Side-chain changes in a minibinder against a Panacea domain protein

The target was the antitoxin SocA-like Panacea domain-containing protein from Parapedobacter indicus.

Target sequence: MNNMYAKHKVENAILYLAERIQRLSMSKATKLLYLADEHAVRKTGAPILWLSYRVDVNGPLTVETFPTQLLRSPIKAFIDDEFSDCEINILQDIVDHYGRYTDKELVEILSREDTLWNRTKKTPGALIDFTQLLDTDYKKAAFEMAYEFQISRISLGDEEK

Starting minibinder sequence: SEEEVEALAIPMLKLIFSGTQDVLFPPKSPEEVVRALQFLHFMAEEMAKKVGDGNSELKELFEDMADSIEKERRKKERKLEREEKE

Structure prediction before any mutation:
Amino acid sequence: MNNMYAKHKVENAILYLAERIQRLSMSKATKLLYLADEHAVRKTGAPILWLSYRVDVNGPLTVETFPTQLLRSPIKAFIDDEFSDCEINILQDIVDHYGRYTDKELVEILSREDTLWNRTKKTPGALIDFTQLLDTDYKKAAFEMAYEFQISRISLGDEEK
Amino acid sequence: SEEEVEALAIPMLKLIFSGTQDVLFPPKSPEEVVRALQFLHFMAEEMAKKVGDGNSELKELFEDMADSIEKERRKKERKLEREEKE
């Protein structure tokens, strides 16, 4: 299995951003998702979304693709029951700090910040490895356990009847 | 001591994660799941209290685990109530 993400959760993260950011492009949305995942790994040891991000000269790109219809006048309201309060706070922090910038401005800002993308941007095509951000033994343990939990969730799913 | 609490953090993270995983994937009976999640939520909350402000990142990690477990418990409890009415 190559897919680690839960589609519904990722779509709800995109909806969260689209409800709070005017004229959100998918290119900008996926950069904001990257920033949220990096922030989560730095804070808790585990990403929120488990998306794969590829290094590009114009910023991180998701390997996964999402329908642009998610960005147009959201059909459904954000549903928070798949997110912890910490995860919602991270999403809101990303909106607060980065939501007003254009896609082009975000690339410039990311080039000045100490992000994993910025450290690796001279190696285009590589996958972002968030484990390089794990700076304590308990965050390393948290990532390992969260990874196994995510595999079980995707493979065995508790949303089945 | 703070050193003793932090030394317990990794085993407790593993116990809470694996305990939650074991009752959800594959799911045990709804009653077992709700009771197990109540206990695991209590454990995560108690660890957050024991860590305290001495390591705010670790405290928040356990608080986040507790919140996630409680949200899942409420989801399972609502599902159980629907099935009992049908």
């Amino acid at each position: 299995m190559n897919n680690m993400y839960a589609k519904h959760k990722v779509e709800n993260a995109i909806l969260y951003l689209a409800e709070r950011i005017q004229r959100l492009s998918m290119s900008k949305a996926t950069k904001l998702l990257y920033l949220a995942d990096e922030h989560a790994v730095r804070k808790t040891g585990a990403p929120i979304l488990w998306l794969s991000y590829r290094v590009d000269v114009n910023g991180p790109l998701t390997v996964e693709t999402f329908p642009t219809q998610l960005l147009r006048s959201p059909i459904k309201a954000f549903i928070d029951d798949e997110f912890s309060d910490c995860e919602i706070n991270i999403l809101q922090d990303i909106v607060d700090h980065y939501g007003r910038y254009t896609d082009k401005e975000l690339v410039e800002i990311l080039s000045r910040e100490d992000t994993l993308w910025n450290r690796t941007k001279k190696t285009p095509g590589a996958l972002i490895d968030f484990t390089q951000l794990l700076d304590t033994d308990y965050k390393k343990a948290a990532f390992e356990m969260a990874y196994e939990f995510q595999i079980s969730r995707i493979s065995l799913g508790d949303e089945e009847k | 001591s703070e050193e003793e609490v932090e030394a317990l953090a990794i085993p407790m993270l593993k116990l809470i994660f694996s305990g939650t995983q074991d009752v959800l994937f594959p799911p045990k009976s709804p009653e077992e799941v709700v009771r197990a999640l109540q206990f695991l939520h209590f454990m995560a909350e108690e660890m957050a209290k024991k860590v305290g402000d001495g390591n705010s990142e670790l405290k928040e990690l356990f608080e986040d685990m507790a919140d996630s477990i409680e949200k899942e418990r409420r989801k399972k409890e609502r599902k159980l109530e629907r099935e009992e009415k049908e």

All structures and binding effects described here were computed, not measured.

The first variant combined R78Y and K79E, and its predicted affinity was far lower than that of its parent, the starting design. In the binder's third helix, R78 had grazed target D81, and K79 had grazed target D158, E160 and K161. Neither replacement kept a steady contact, and binder Q21 lost its packing against target F149 and S152. Giving up positive charge beside mostly acidic residues may have hurt, but the two changes were not tested separately.

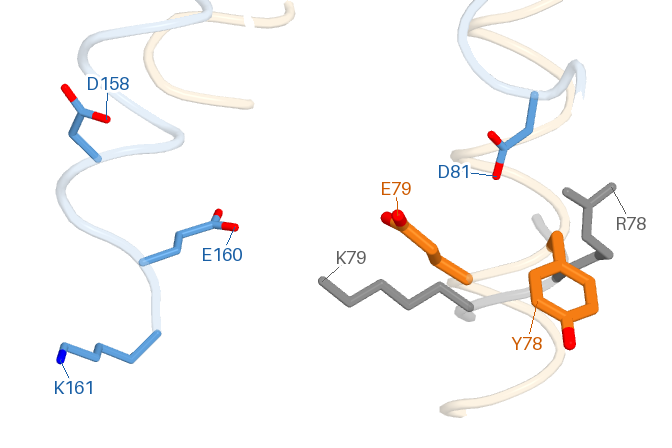
R78Y and K79E near target D81, D158, E160 and K161, with old side chains in gray, new ones in orange and target residues in blue. Here and below, any dashes link polar atoms that lie close in one sampled model; the text counts only contacts that most of the models share.

K71M moved predicted binding essentially nowhere, and the parent stayed. In the third helix, K71 had formed a salt bridge with target D85 and hydrogen bonds to the backbone of D80 and F83. Methionine instead lay along the same target loop, from D81 to S84, while other contacts were both gained and lost. The new packing may have offset the missing polar bonds.

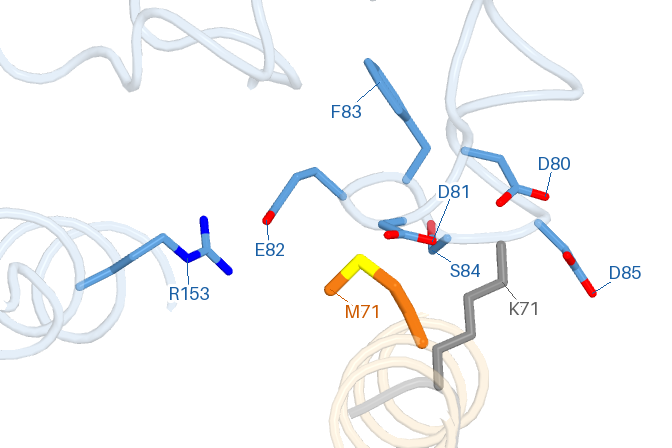
K71M beside the target loop from D80 to D85.

Checked in silico, L58T looked like a major downgrade. L58, in the third helix, had rested against target Y138, and the variant could not be placed on the target reliably. Threonine is shorter, more polar and less suited to a helix, so it may have weakened either this hydrophobic contact or the helix presenting it.

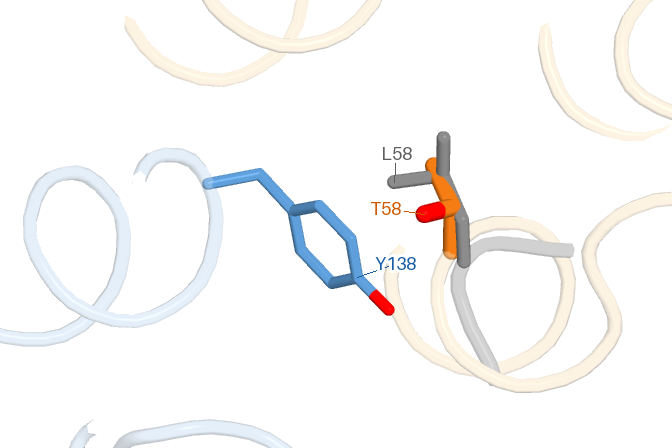
L58T near target Y138, with the variant laid onto the parent's pose.

For K71P with K79H, predicted affinity was far below the parent's. The binding arrangement became uncertain, leaving nothing to compare with K71's bonds to the target's D80–D85 loop or K79's light contact near D158. Since methionine had been tolerated at 71, proline's tendency to break helices is a likelier cause than the lost salt bridge, although K79H may have contributed.

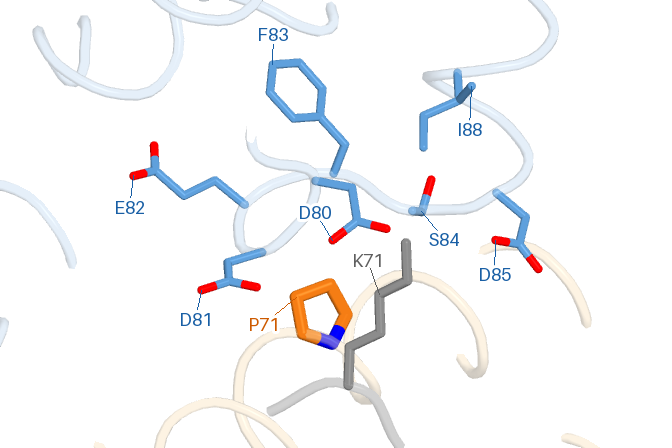
K71P beside target D80 to D85 and I88.

Together, F17I and L24M pushed predicted binding sharply downward. In the binder's first helix, F17 had covered target M145, A146 and F149, while L24 only brushed F149. No dependable complex emerged. A branched isoleucine probably could not cover that hydrophobic surface as a flat ring did, but the effect of L24M could not be separated out.

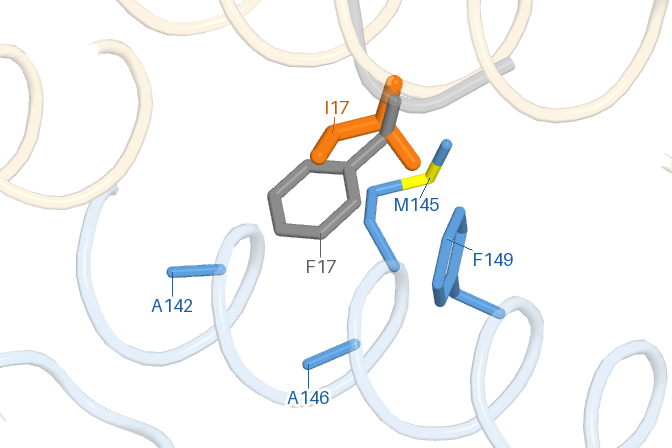
F17I facing target A142, M145, A146 and F149.

F25S looked, by computation, like a large step down. From the loop after the binder's first helix, F25 had spread across target F149, S152, R153, L156 and G157. With serine there, the model found no convincing way to dock the binder, which suggests that the large nonpolar ring anchored this end of the interface.

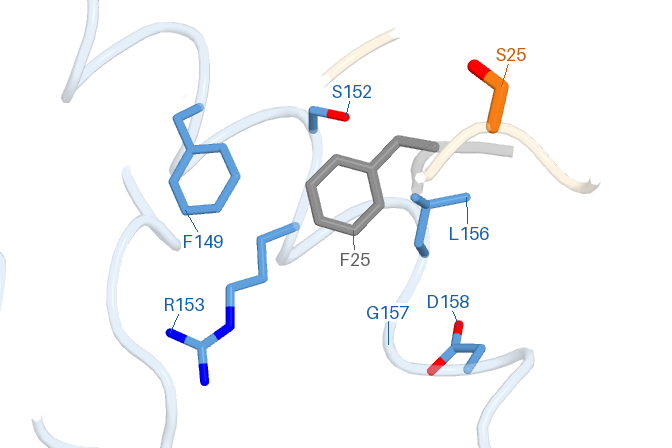
F25S near target F149, S152, R153, L156 and G157.

Variant D67F had a predicted affinity similar to the parent's and was not kept. D67, in the third helix, had hydrogen-bonded to the backbone of target D85 while sitting close to that residue's negative charge. Phenylalanine still touched D85, but removed both the bond and the like-charge pairing, effects that may have cancelled. Binder L61 also lost contact with target T44.

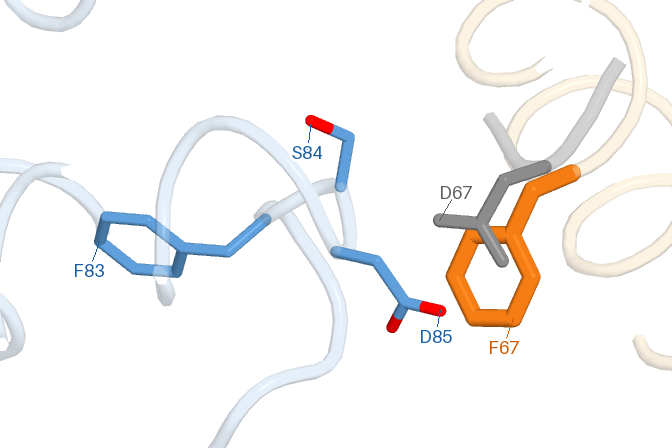
D67F beside target F83, S84 and D85.

P26M drove modelled binding steeply downward. P26, in the binder loop next to F25, had only skimmed target L156, yet the variant had no trustworthy placement. So light a contact does not explain the loss. Proline restricts the backbone and may have held the loop in a shape that presented F25.

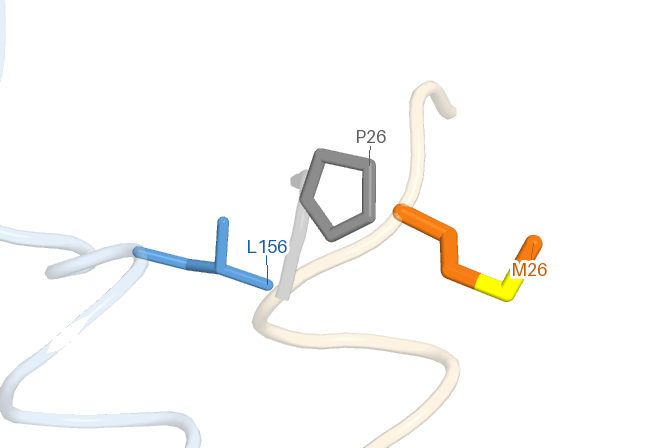
P26M near target L156, with the variant laid onto the parent's pose.

Evaluated in silico, E57I appeared to be a severe downgrade. E57, in the third helix, had formed a salt bridge with target K139, which isoleucine cannot do. How the variant would sit on the target was unclear, but the result is consistent with a need for negative charge here.

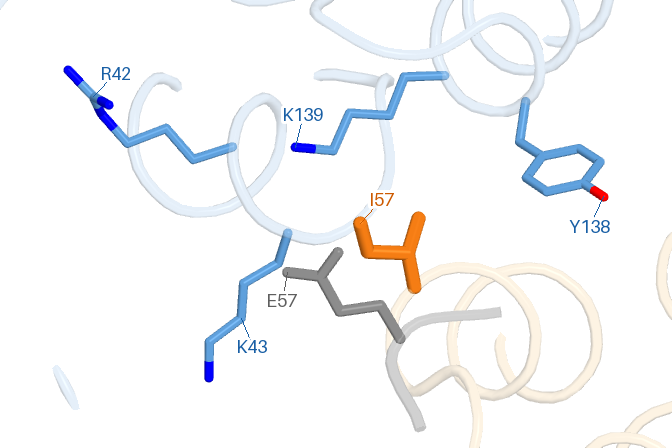
E57I near target R42, K43, Y138 and K139.

The variant carrying F17V and T20I had lower predicted affinity than the parent. Binder V17 reached only target M145, giving up the ring's contacts with A146 and F149. Binder I20 touched F149 as threonine had, and Q21 lost its packing against target S152. The reduced coverage at 17 is a plausible cause and echoes the F17I variant, though both times a second change was present.

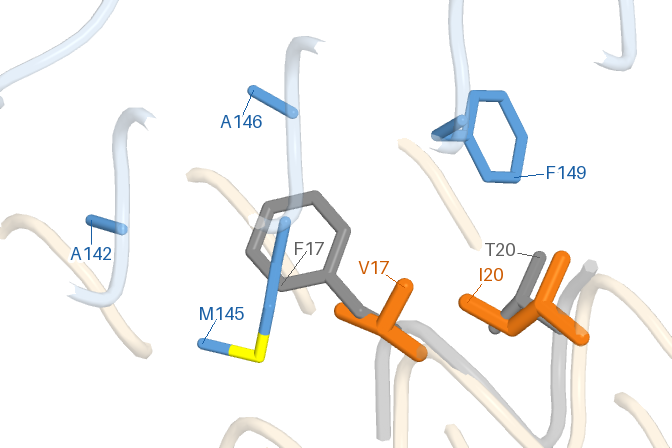
F17V and T20I facing target A142, M145, A146 and F149.

F25N sent predicted binding a long way down. As with serine, the complex could not be modelled with confidence. Asparagine is larger than serine but still polar, and presumably could not replace the ring's broad contact with the target between F149 and G157.

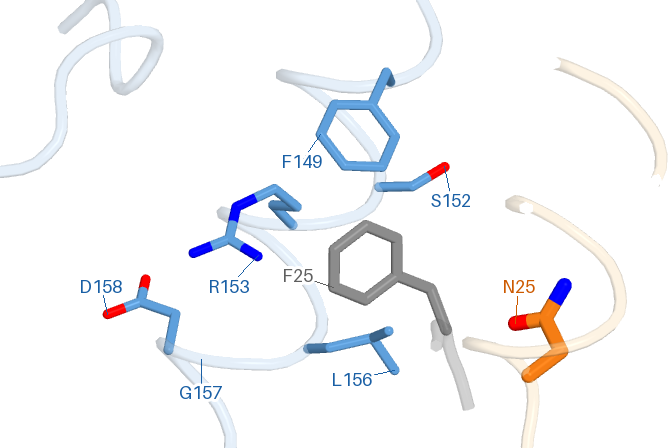
F25N near target F149, S152, R153, L156 and G157.

In silico, F17Y looked like an upgrade, and it became the new parent. Tyrosine lay against target M145, A146 and F149, just as phenylalanine had. Keeping the ring preserved that coverage, but no new contact explained why the added hydroxyl helped.

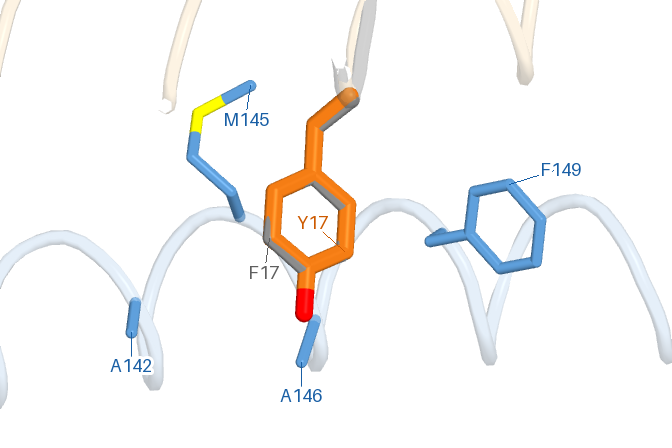
F17Y facing target A142, M145, A146 and F149.

Adding T20M and Q21S gave higher predicted affinity than the F17Y parent, and both were carried forward. Binder M20 kept the contact with target F149. S21 only grazed F149, losing glutamine's packing and its hydrogen bond to target S152. Along the same binder helix, L24 settled against F149, and L13 shifted from target Y138 to A142 and M145. Better hydrophobic seating of the helix may have outweighed the lost bond, but neither change can take the credit alone.

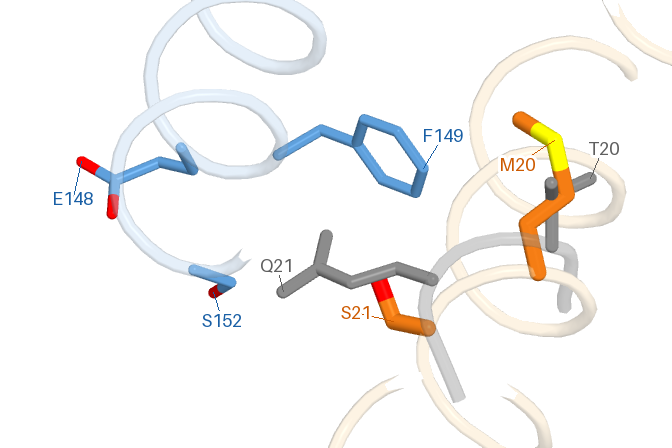
T20M and Q21S near target E148, F149 and S152.

D67S nudged nothing into uncertainty and pushed predicted binding upward, so it joined the parent. In the preceding design, binder D67 had touched target S84 and sat near the like charge of D85. Serine touched both and hydrogen-bonded to the D85 backbone, although binder D64 now lay near the like charge of target E87. Since D67F had been neutral in an earlier parent, the gain probably came from removing the charge while also offering a small hydrogen-bonding group.

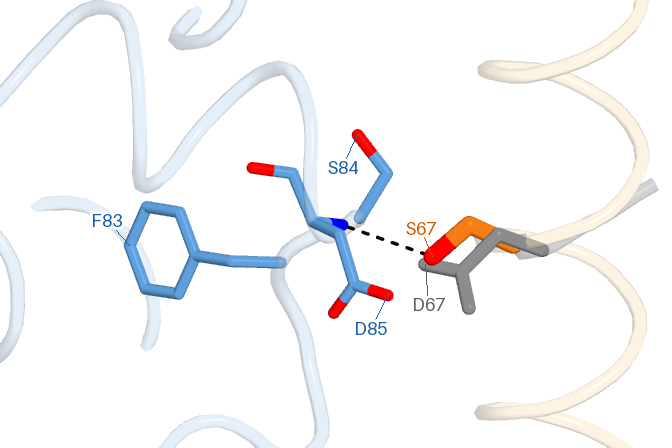
D67S beside target F83, S84 and D85.

Checked computationally, K14L with L61F looked like a major downgrade, and the parent stayed. Binder L14 touched target M145 as lysine had. In the third helix, F61 kept the contact with target T44 but exchanged Y138 for A142. The whole binder shifted, parting I10 from target D137, and L24 and F25 from target F149. The bulkier ring may have displaced it, though K14L could share the blame.

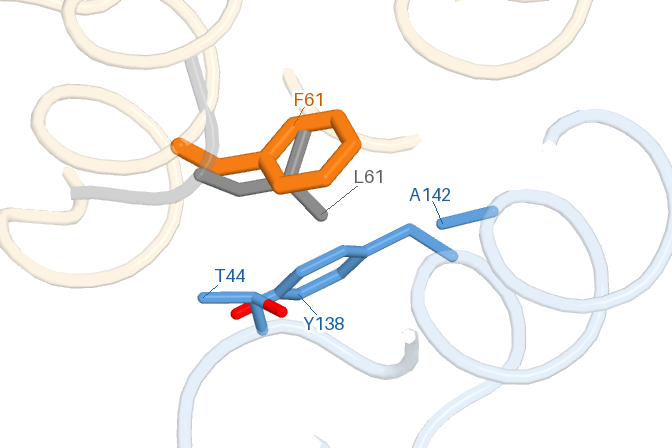
L61F near target T44, Y138 and A142.

The best design carried F17Y, T20M, Q21S and D67S. It had a confidently modelled interface and was predicted to bind far better than the starting design.

Final sequence: SEEEVEALAIPMLKLIYSGMSDVLFPPKSPEEVVRALQFLHFMAEEMAKKVGDGNSELKELFEDMASSIEKERRKKERKLEREEKE

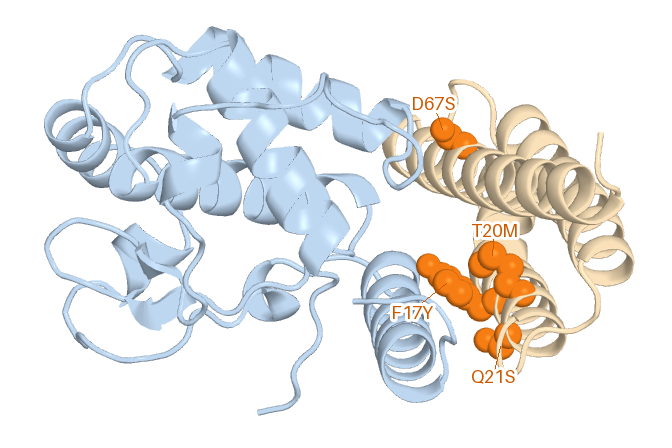
The final complex, with the target in pale blue, the binder in pale orange and side chains that differ from the start as orange spheres.

The predictions favor broad hydrophobic coverage of the target helix running from Y138 through M145 and F149 to L156. On the binder, that meant an aromatic ring at 17, preferably tyrosine, and phenylalanine at 25, supported by I10, L13, M20 and L24, with leucines at 58 and 61 against target Y138. Methionine at 20 was favored together with serine at 21.

Around this core, the predictions favor acidic residues facing the target's lysines, with binder E57 at K139 and, though never varied, E60 at K43. The target's acidic D80–D85 loop suited a small, neutral hydrogen-bonding residue at binder position 67 and accepted lysine or methionine at 71. Binder R78, which ended in a salt bridge with target D81, seems worth keeping along with K79. The changes to avoid are polar residues at 25, threonine at 58, loss of the charge at 57 and replacement of P26. On the weaker evidence of paired changes, the predictions also disfavor branched aliphatic residues at 17, proline at 71 and extra bulk at 61.